Editing a minibinder against an archaeal thioredoxin domain

The target is a thioredoxin domain-containing protein from Archaea.

Target sequence: MAIDIGDAAPDYELKNANASVGDIRMTLEESRGENGLIVVFECNHCPYVIANISRMDAMAEESNSAGIGFVGINSNDPLVYPDDSYENMEKRAQAMPYPYLHDSTQDVAHAYGAKRTPEFFLFDSELTLVYKGRMDDSPRNPTLVQTNELRDAVEAMLNGKKPSVSQTESIGCSVKWKA

Starting binder: MDEALVRLMEEAVNEPGRTAYEAFMIVFTYAFAKGLDLNPAFDMVDIVDEAESNEEAMRRLREYVREVRRRHQ

The predicted pose of the binder on its target:
């Protein structure tokens, strides 16, 4: 069941592919910061993810500095795309500044209503959803960004305000579901 | 657009027995490794993602690549 703005973050306990950041398994509570949490559904080889790596890494660092946790979740079925195997998650995670969690049953993706990679969910300090959708309006090319919906939502949240845009269509590849 | 990339795209979509996902990944991997324009790879993955079957995806990819070749010439 998908969540909407104002809903509580669905719980999880997932294996973490990042040996350097976070614990071997991480729960929702272990993922959050004092001021909130960003959850991004992503994958290993989607060009929409790859083109956004620098921007996602920067967002993660900025968010953590502001007391907002940041975690990535890979829900893709590796039988559909072998490049999304847990082993390949571990390889990609070597360069990531945030935990990279494996939603092998896809229960978390279903609970969040995630449909695309990358797709972002921003939760406030009470783990209530305040923004979901894309990071910005130009996932193919960072030099063409005109709007920064996720960053604007984070700024609004940290100032005790509702974001002016609380939801956008995510731009990316579809999550690869099990048959 | 780089002629080598266009040739790779043609080879990727016309090789017998190759799936649409494999064709896309070949083009993406090359373009990314070489620091080339990724827009062709984005267009291809959108086709693969939207298609309801590998047969439909491959048909659309071949049409797309023929258009790319036409514009490159």
């Amino acid at each position: 069941m998908a969540i909407d703005i104002g809903d509580a973050a669905p719980d999880y306990e997932l294996k973490n592919a990042n040996a350097s950041v976070g614990d071997i398994r991480m729960t929702l509570e272990e993922s959050r910061g004092e001021n909130g949490l960003i959850v991004v559904f992503e994958c290993n080889h989607c060009p929409y993810v790859i083109a956004n790596i620098s921007r996602m890494d920067a967002m993660a660092e900025e968010s953590n500095s502001a007391g907002i946790g940041f975690v990535g979740i890979n829900s893709n079925d590796p039988l559909v795309y072998p490049d999304d195997s847990y082993e390949n998650m571990e390889k990609r995670a070597q360069a990531m500044p945030y935990p990279y969690l494996h939603d092998s049953t896809q229960d978390v993706a279903h609970a969040y209503g995630a449909k695309r990679t990358p797709e972002f969910f921003l939760f406030d300090s009470e783990l209530t959803l305040v923004y979901k959708g894309r990071m910005d309006d130009s996932p193919r090319n960072p030099t063409l960004v005109q709007t920064n919906e996720l960053r604007d939502a984070v700024e609004a949240m940290l100032n005790g305000k509702k974001p002016s845009v609380s939801q956008t269509e995510s731009i990316g590849c579809s999550v690869k579901w099990k048959a | 657009m780089d002629e080598a990339l266009v040739r790779l795209m043609e080879e990727a979509v016309n090789e017998p027995g190759r799936t649409a996902y494999e064709a896309f990944m070949i083009v993406f991997t090359y373009a990314f490794a070489k620091g080339l324009d990724l827009n062709p790879a984005f267009d291809m993955v959108d086709i693969v993602d939207e298609a309801e079957s590998n047969e439909e995806a491959m048909r659309r990819l071949r049409e797309y690549v023929r258009e790319v070749r036409r514009r490159h010439q």

Every structure and binding outcome here is computed rather than measured.

Q: How would you classify the effect of Phe42Ile + Asp46Tyr on binding? The binder's Phe42 packs against target Pro47, Tyr48 and Arg140, while its Asp46 hydrogen-bonds to Tyr48 and forms a salt bridge with Arg140.

A: Predicted binding is greatly decreased, and no reliable complex emerges. Losing both an aromatic ring and a negative charge beside target Arg140 may be too much.

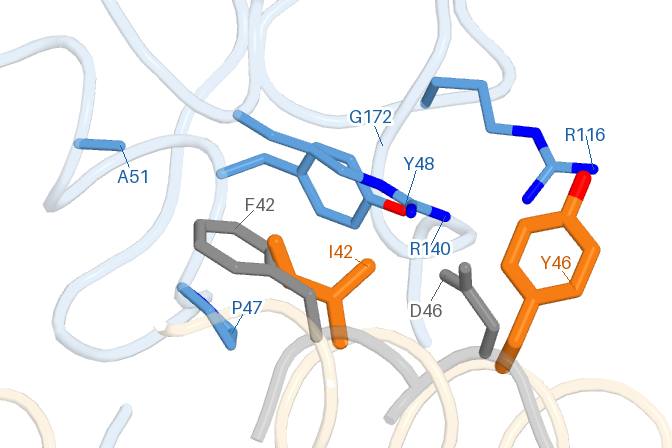
Phe42Ile + Asp46Tyr near target Pro47, Tyr48 and Arg140, with old side chains gray, new ones orange and target residues blue. Only one of the repeated predictions is pictured each time, with dashes for its possible hydrogen bonds; a bond that most other predictions lack is treated as absent in the text.

Q: Which way does Tyr21His + Val45Leu shift affinity? Binder Tyr21 rests on target Tyr81, and binder Val45 on target Pro47 and Cys173.

A: Sharply downward, the prediction says. The binder's placement becomes uncertain, so contacts cannot explain the drop.

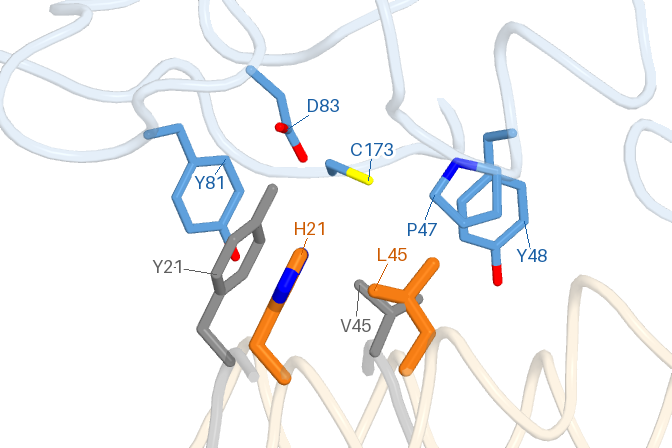
Tyr21His + Val45Leu near target Pro47, Tyr81 and Cys173.

Q: How would you characterise the outcome of Phe32Leu + Phe42Ile? Binder Phe32 lies against target Ile50, and Phe42 against target Pro47, Tyr48 and Arg140.

A: Predicted binding is impaired. Leu32 only grazes Ile50, and binder Asp49 loses target Arg116 and Cys173. Ile42 keeps the ring's partners, hinting that Asp46Tyr contributed to the first round's larger drop.

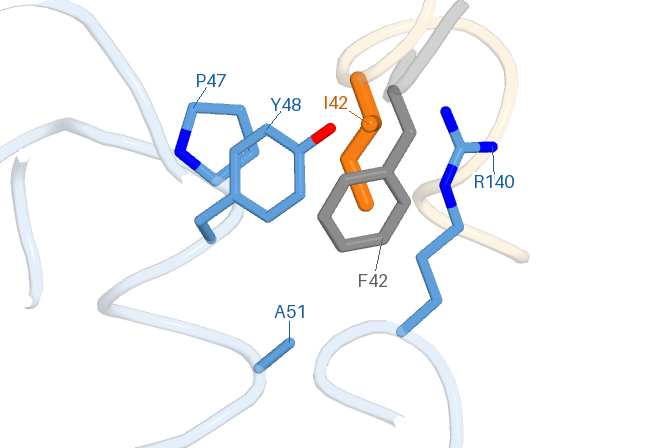
Phe42Ile beside target Pro47, Tyr48 and Arg140.

Q: Could you tell me whether Phe32Tyr + Phe42Ser improves affinity? These same binder rings cover target Ile50 and the Pro47, Tyr48 and Arg140 patch.

A: No, predicted affinity drops steeply, with no dependable binding pose. Small, polar serine probably leaves that patch uncovered, though the added hydroxyl at 32 may also matter.

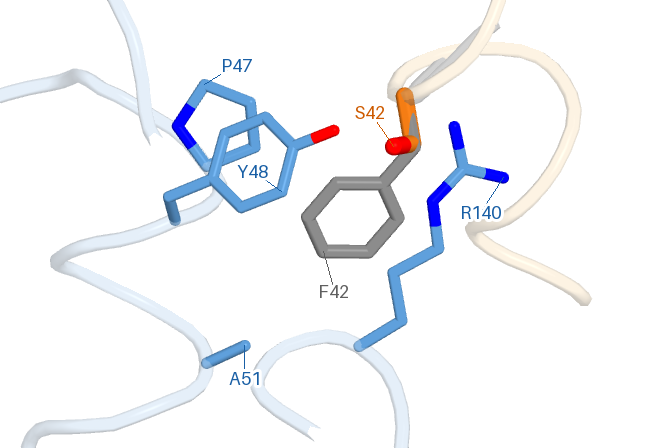
Phe42Ser, overlaid on the earlier design's pose, near target Pro47, Tyr48 and Arg140.

Q: How would binding shift if the binder took on Val45Ala? Val45 touches target Pro47 and Cys173.

A: It is predicted to strengthen, and this becomes the parent sequence. Ala45 hardly reaches Pro47, but binder Tyr21 gains a hydrogen bond to target Asp83. The binder may settle a little differently, since the thinner local packing does not explain the gain.

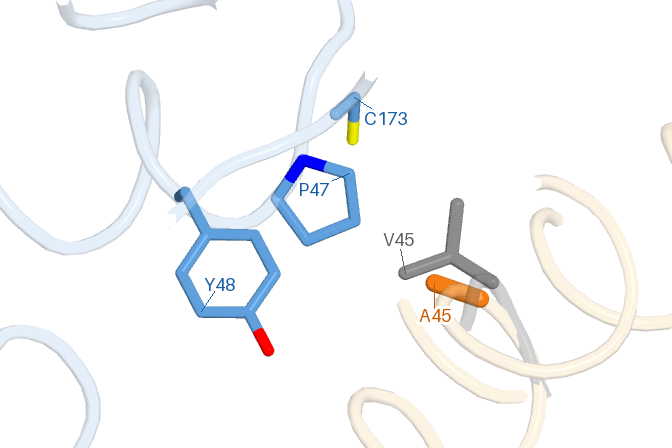
Val45Ala beside target Pro47, Tyr48 and Cys173.

Q: With Phe32Pro + Asn39Ser, would the complex be more or less stable? Binder Phe32 meets target Ile50, and Asn39 hydrogen-bonds to target Arg140.

A: Less stable, as modelled. Pro32 makes no lasting contact, and the shorter Ser39 scarcely reaches Arg140. Proline may also distort the binder's second helix.

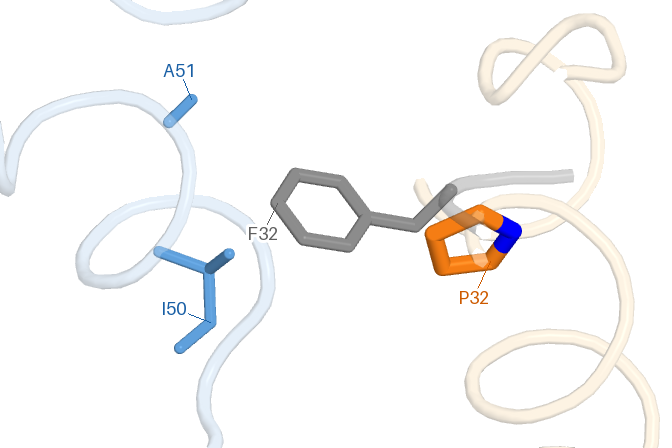
Phe32Pro near target Ile50 and Ala51.

Q: Does Asn39Trp + Phe42Tyr increase binding, decrease it or leave it unchanged? Binder Asn39 bonds to target Arg140, while Phe42 now sits against target Pro47, Tyr48, Ala51 and Arg140.

A: Computed binding is greatly decreased, and no convincing complex forms. Tryptophan's bulk or a buried tyrosine hydroxyl could disturb the fit around Arg140.

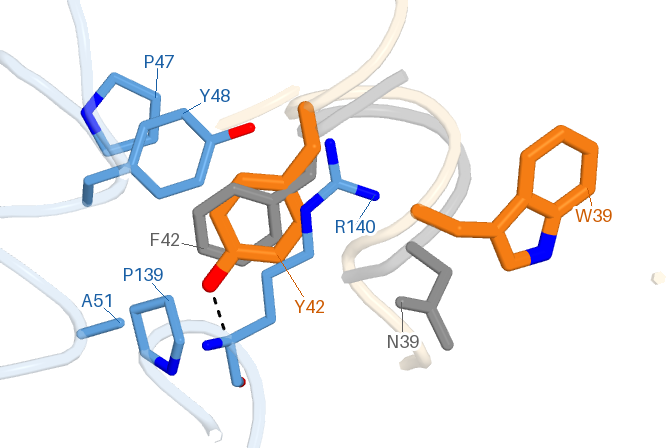
Asn39Trp + Phe42Tyr near target Pro47, Tyr48 and Arg140.

Q: In which direction does Asn39Asp move affinity? The binder's Asn39 hydrogen-bonds to target Arg140.

A: Neither; predicted affinity is about the same, and the parent sequence keeps Asn39. Asp39 forms a salt bridge with Arg140. Binder Asp43 and Asp46 already pair with that arginine, so another acid probably adds little.

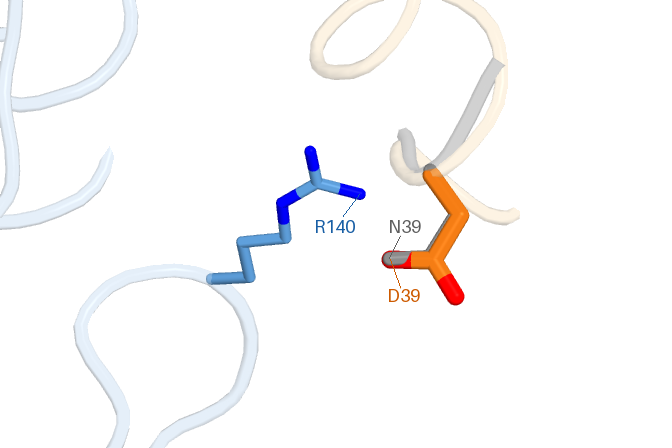
Asn39Asp beside target Arg140.

Q: What binding outcome follows from Ala45Gly? Binder Ala45 just brushes target Pro47.

A: Impaired binding is predicted. Gly45 has no consistent contact, binder Tyr21 loses its packing and hydrogen bond with target His45, and binder Phe42 leaves target Ala51. Glycine's flexibility may loosen the binder's third helix.

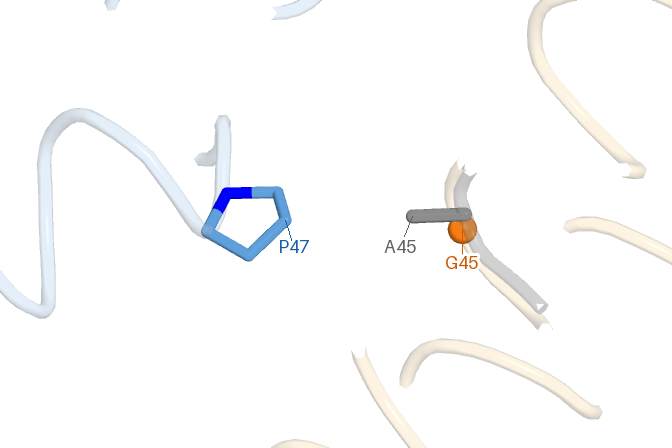
Ala45Gly beside target Pro47.

Q: Would you tell me whether Tyr21Arg + Pro40Gly improves affinity? Binder Tyr21 packs on target His45 and Tyr81 and hydrogen-bonds to His45 and Asp83, while binder Pro40 has no regular target partner.

A: Yes, predicted affinity improves, and both edits join the parent sequence. Arg21 stays against Tyr81 and makes a salt bridge with Asp83. Gly40 has no steady contact, but binder Asn39 adds a backbone hydrogen bond to target Arg140, and binder Phe32 reaches target Ala51. Either charge pairing or a freer backbone could be responsible.

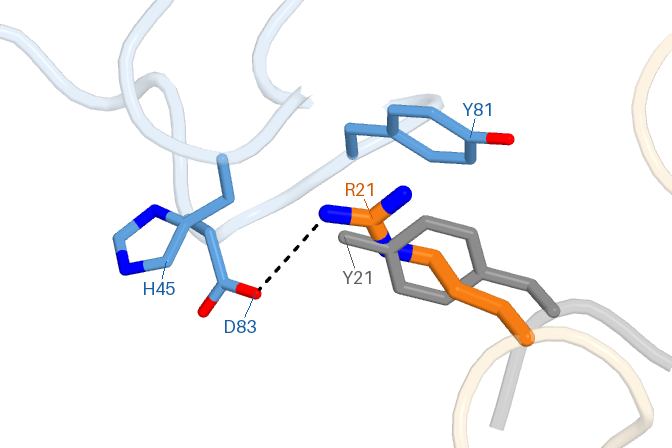
Tyr21Arg beside target His45, Tyr81 and Asp83.

Q: How would binding respond to Ala45His + Asp49Glu? Binder Ala45 grazes target Pro47. Binder Asp49 forms salt bridges with target Arg116 and Lys176, packs on Cys173 and Ser174, and hydrogen-bonds to Ser174's side chain and backbone.

A: It is expected to weaken greatly. The binder's new His45 touches target Pro47, Tyr48 and Cys173, but Glu49 keeps only Lys176 and the Ser174 backbone. The longer acid may fit poorly, or histidine may push the helix away.

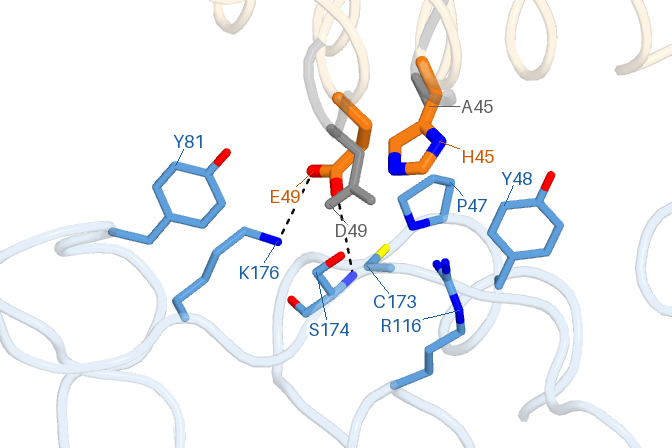
Ala45His + Asp49Glu near target Pro47, Arg116, Ser174 and Lys176.

Q: Would Phe32Arg + Asp49Asn make the complex more or less stable? Binder Phe32 covers target Ile50 and Ala51, and Asp49 links target Arg116, Cys173, Ser174 and Lys176.

A: Far less stable, by prediction. Arg32 retains only Ile50, and Asn49 only Cys173. Neutral asparagine cannot form salt bridges, and arginine likely suits the nonpolar patch poorly.

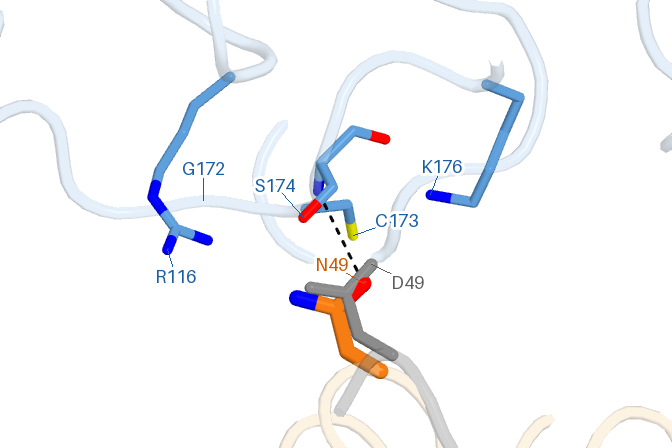
Asp49Asn near target Arg116, Cys173, Ser174 and Lys176.

Q: How should the effect of Phe28Lys + Asp49Asn be classified? Binder Phe28 packs against target Pro47 and Ile50, while Asp49 holds the target's Arg116, Ser174 and Lys176.

A: Modelled binding is greatly decreased, with no trustworthy pose. Putting a charge against nonpolar residues probably compounds the loss of Asp49's salt bridges.

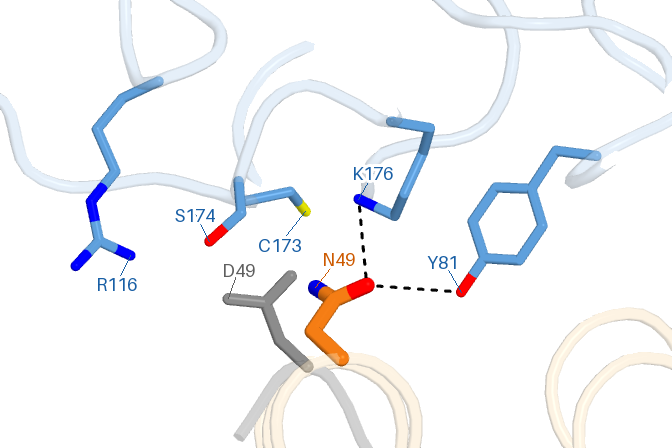
Asp49Asn with target Tyr81, Arg116, Ser174 and Lys176.

Q: Which way does Asp43Glu + Asp46Trp send affinity? Both binder aspartates pair with target Arg140, and Asp46 also hydrogen-bonds to target Tyr48.

A: Steeply downward in the prediction, and the binder finds no clear placement. As in the first round, an aromatic replaces Asp46, suggesting that this spot needs a small acid, though neither round isolates it.

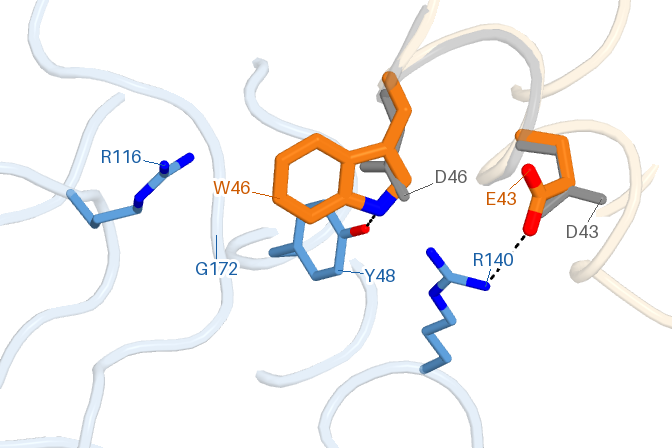
Asp43Glu + Asp46Trp near target Tyr48, Arg116 and Arg140.

Q: How would you describe binding after Phe24Tyr + Ala45Val? Binder Phe24 rests on target Pro47, which Ala45 only brushes.

A: Predicted binding is improved, and both edits enter the parent sequence. Tyr24 keeps Pro47, and Val45 packs on target Pro47 and Tyr48. Binder Met25 gains target Pro47, and binder Phe28 gains target Ala51. Fuller packing may explain the result. Removing this valine helped earlier, so its value may depend on the other edits.

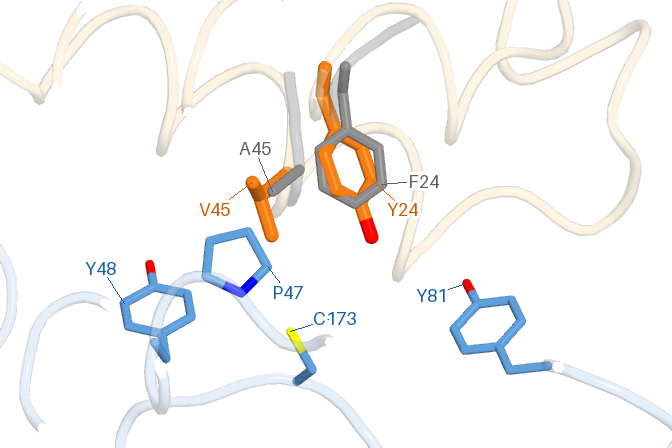
Phe24Tyr + Ala45Val near target Pro47, Tyr48 and Tyr81.

Q: Can you say whether Tyr24Glu improves affinity? Binder Tyr24 lies against target Pro47.

A: No, predicted affinity is roughly steady, and the parent sequence keeps Tyr24. Glu24 has no lasting contact, while binder Arg21 gains a hydrogen bond to target His45. The ring seems dispensable, or the new bond compensates.

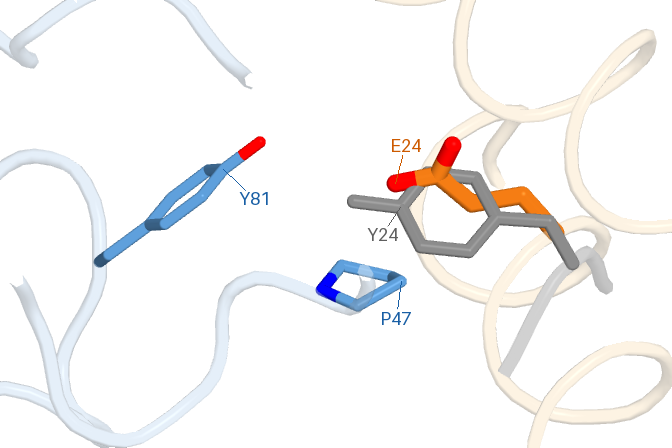
Tyr24Glu near target Pro47 and Tyr81.

Q: How would binding change with Arg21Lys + Phe28Val? Binder Arg21 engages target Tyr81 and Asp83, and Phe28 spans target Pro47, Ile50 and Ala51.

A: It is predicted to weaken greatly. Lys21 packs on target His45 and Tyr81 but loses the Asp83 salt bridge, while Val28 reaches only Pro47. Binder Phe42 also loses Ala51. A new contact between binder Leu38 and target Asn141 apparently cannot offset these losses.

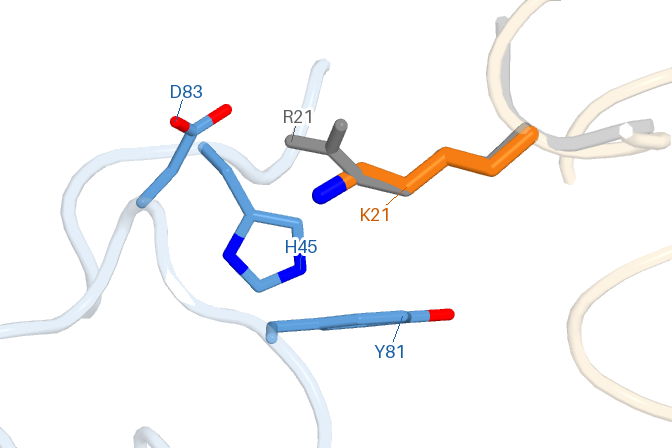
Arg21Lys beside target His45, Tyr81 and Asp83.

The best design overall is the parent sequence from round 15, which differs from the start by Tyr21Arg + Phe24Tyr + Pro40Gly. Its interface is modelled with confidence, and its predicted binding is far better than the starting design's.

Final binder: MDEALVRLMEEAVNEPGRTAREAYMIVFTYAFAKGLDLNGAFDMVDIVDEAESNEEAMRRLREYVREVRRRHQ

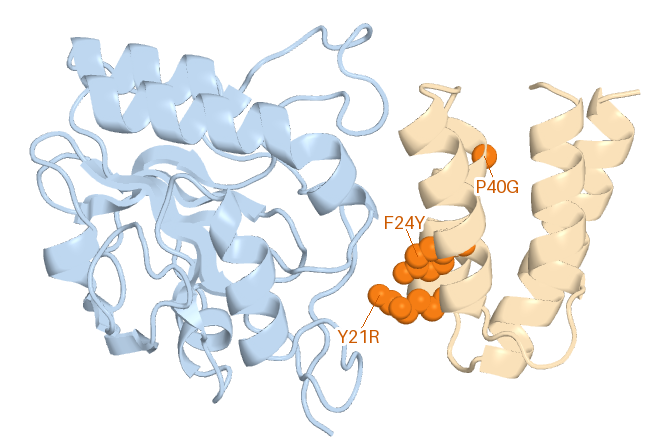
The final complex, with the target pale blue, the binder pale orange and side chains that differ from the start as orange spheres.

For this target, the predictions favor a nonpolar core bordered by matched charges, though paired edits leave many individual contributions uncertain. Phenylalanines at binder positions 28, 32 and 42 cover target Pro47, Tyr48, Ile50 and Ala51, helped by Met25. Position 45 suits alanine or valine, depending on context, while position 24 tolerates either a ring or glutamate.

Around that core, the predictions favor short acids on the binder: Asp43 and Asp46 for target Arg140, and Asp49 for target Arg116, Ser174 and Lys176. Binder position 39 accepts asparagine or aspartate, and Arg21, introduced alongside Gly40, suits target Tyr81 and Asp83. They argue against shrinking the three phenylalanines or making them polar, placing aromatics at 46, lengthening or neutralising Asp49, and using glycine or anything larger than valine at 45.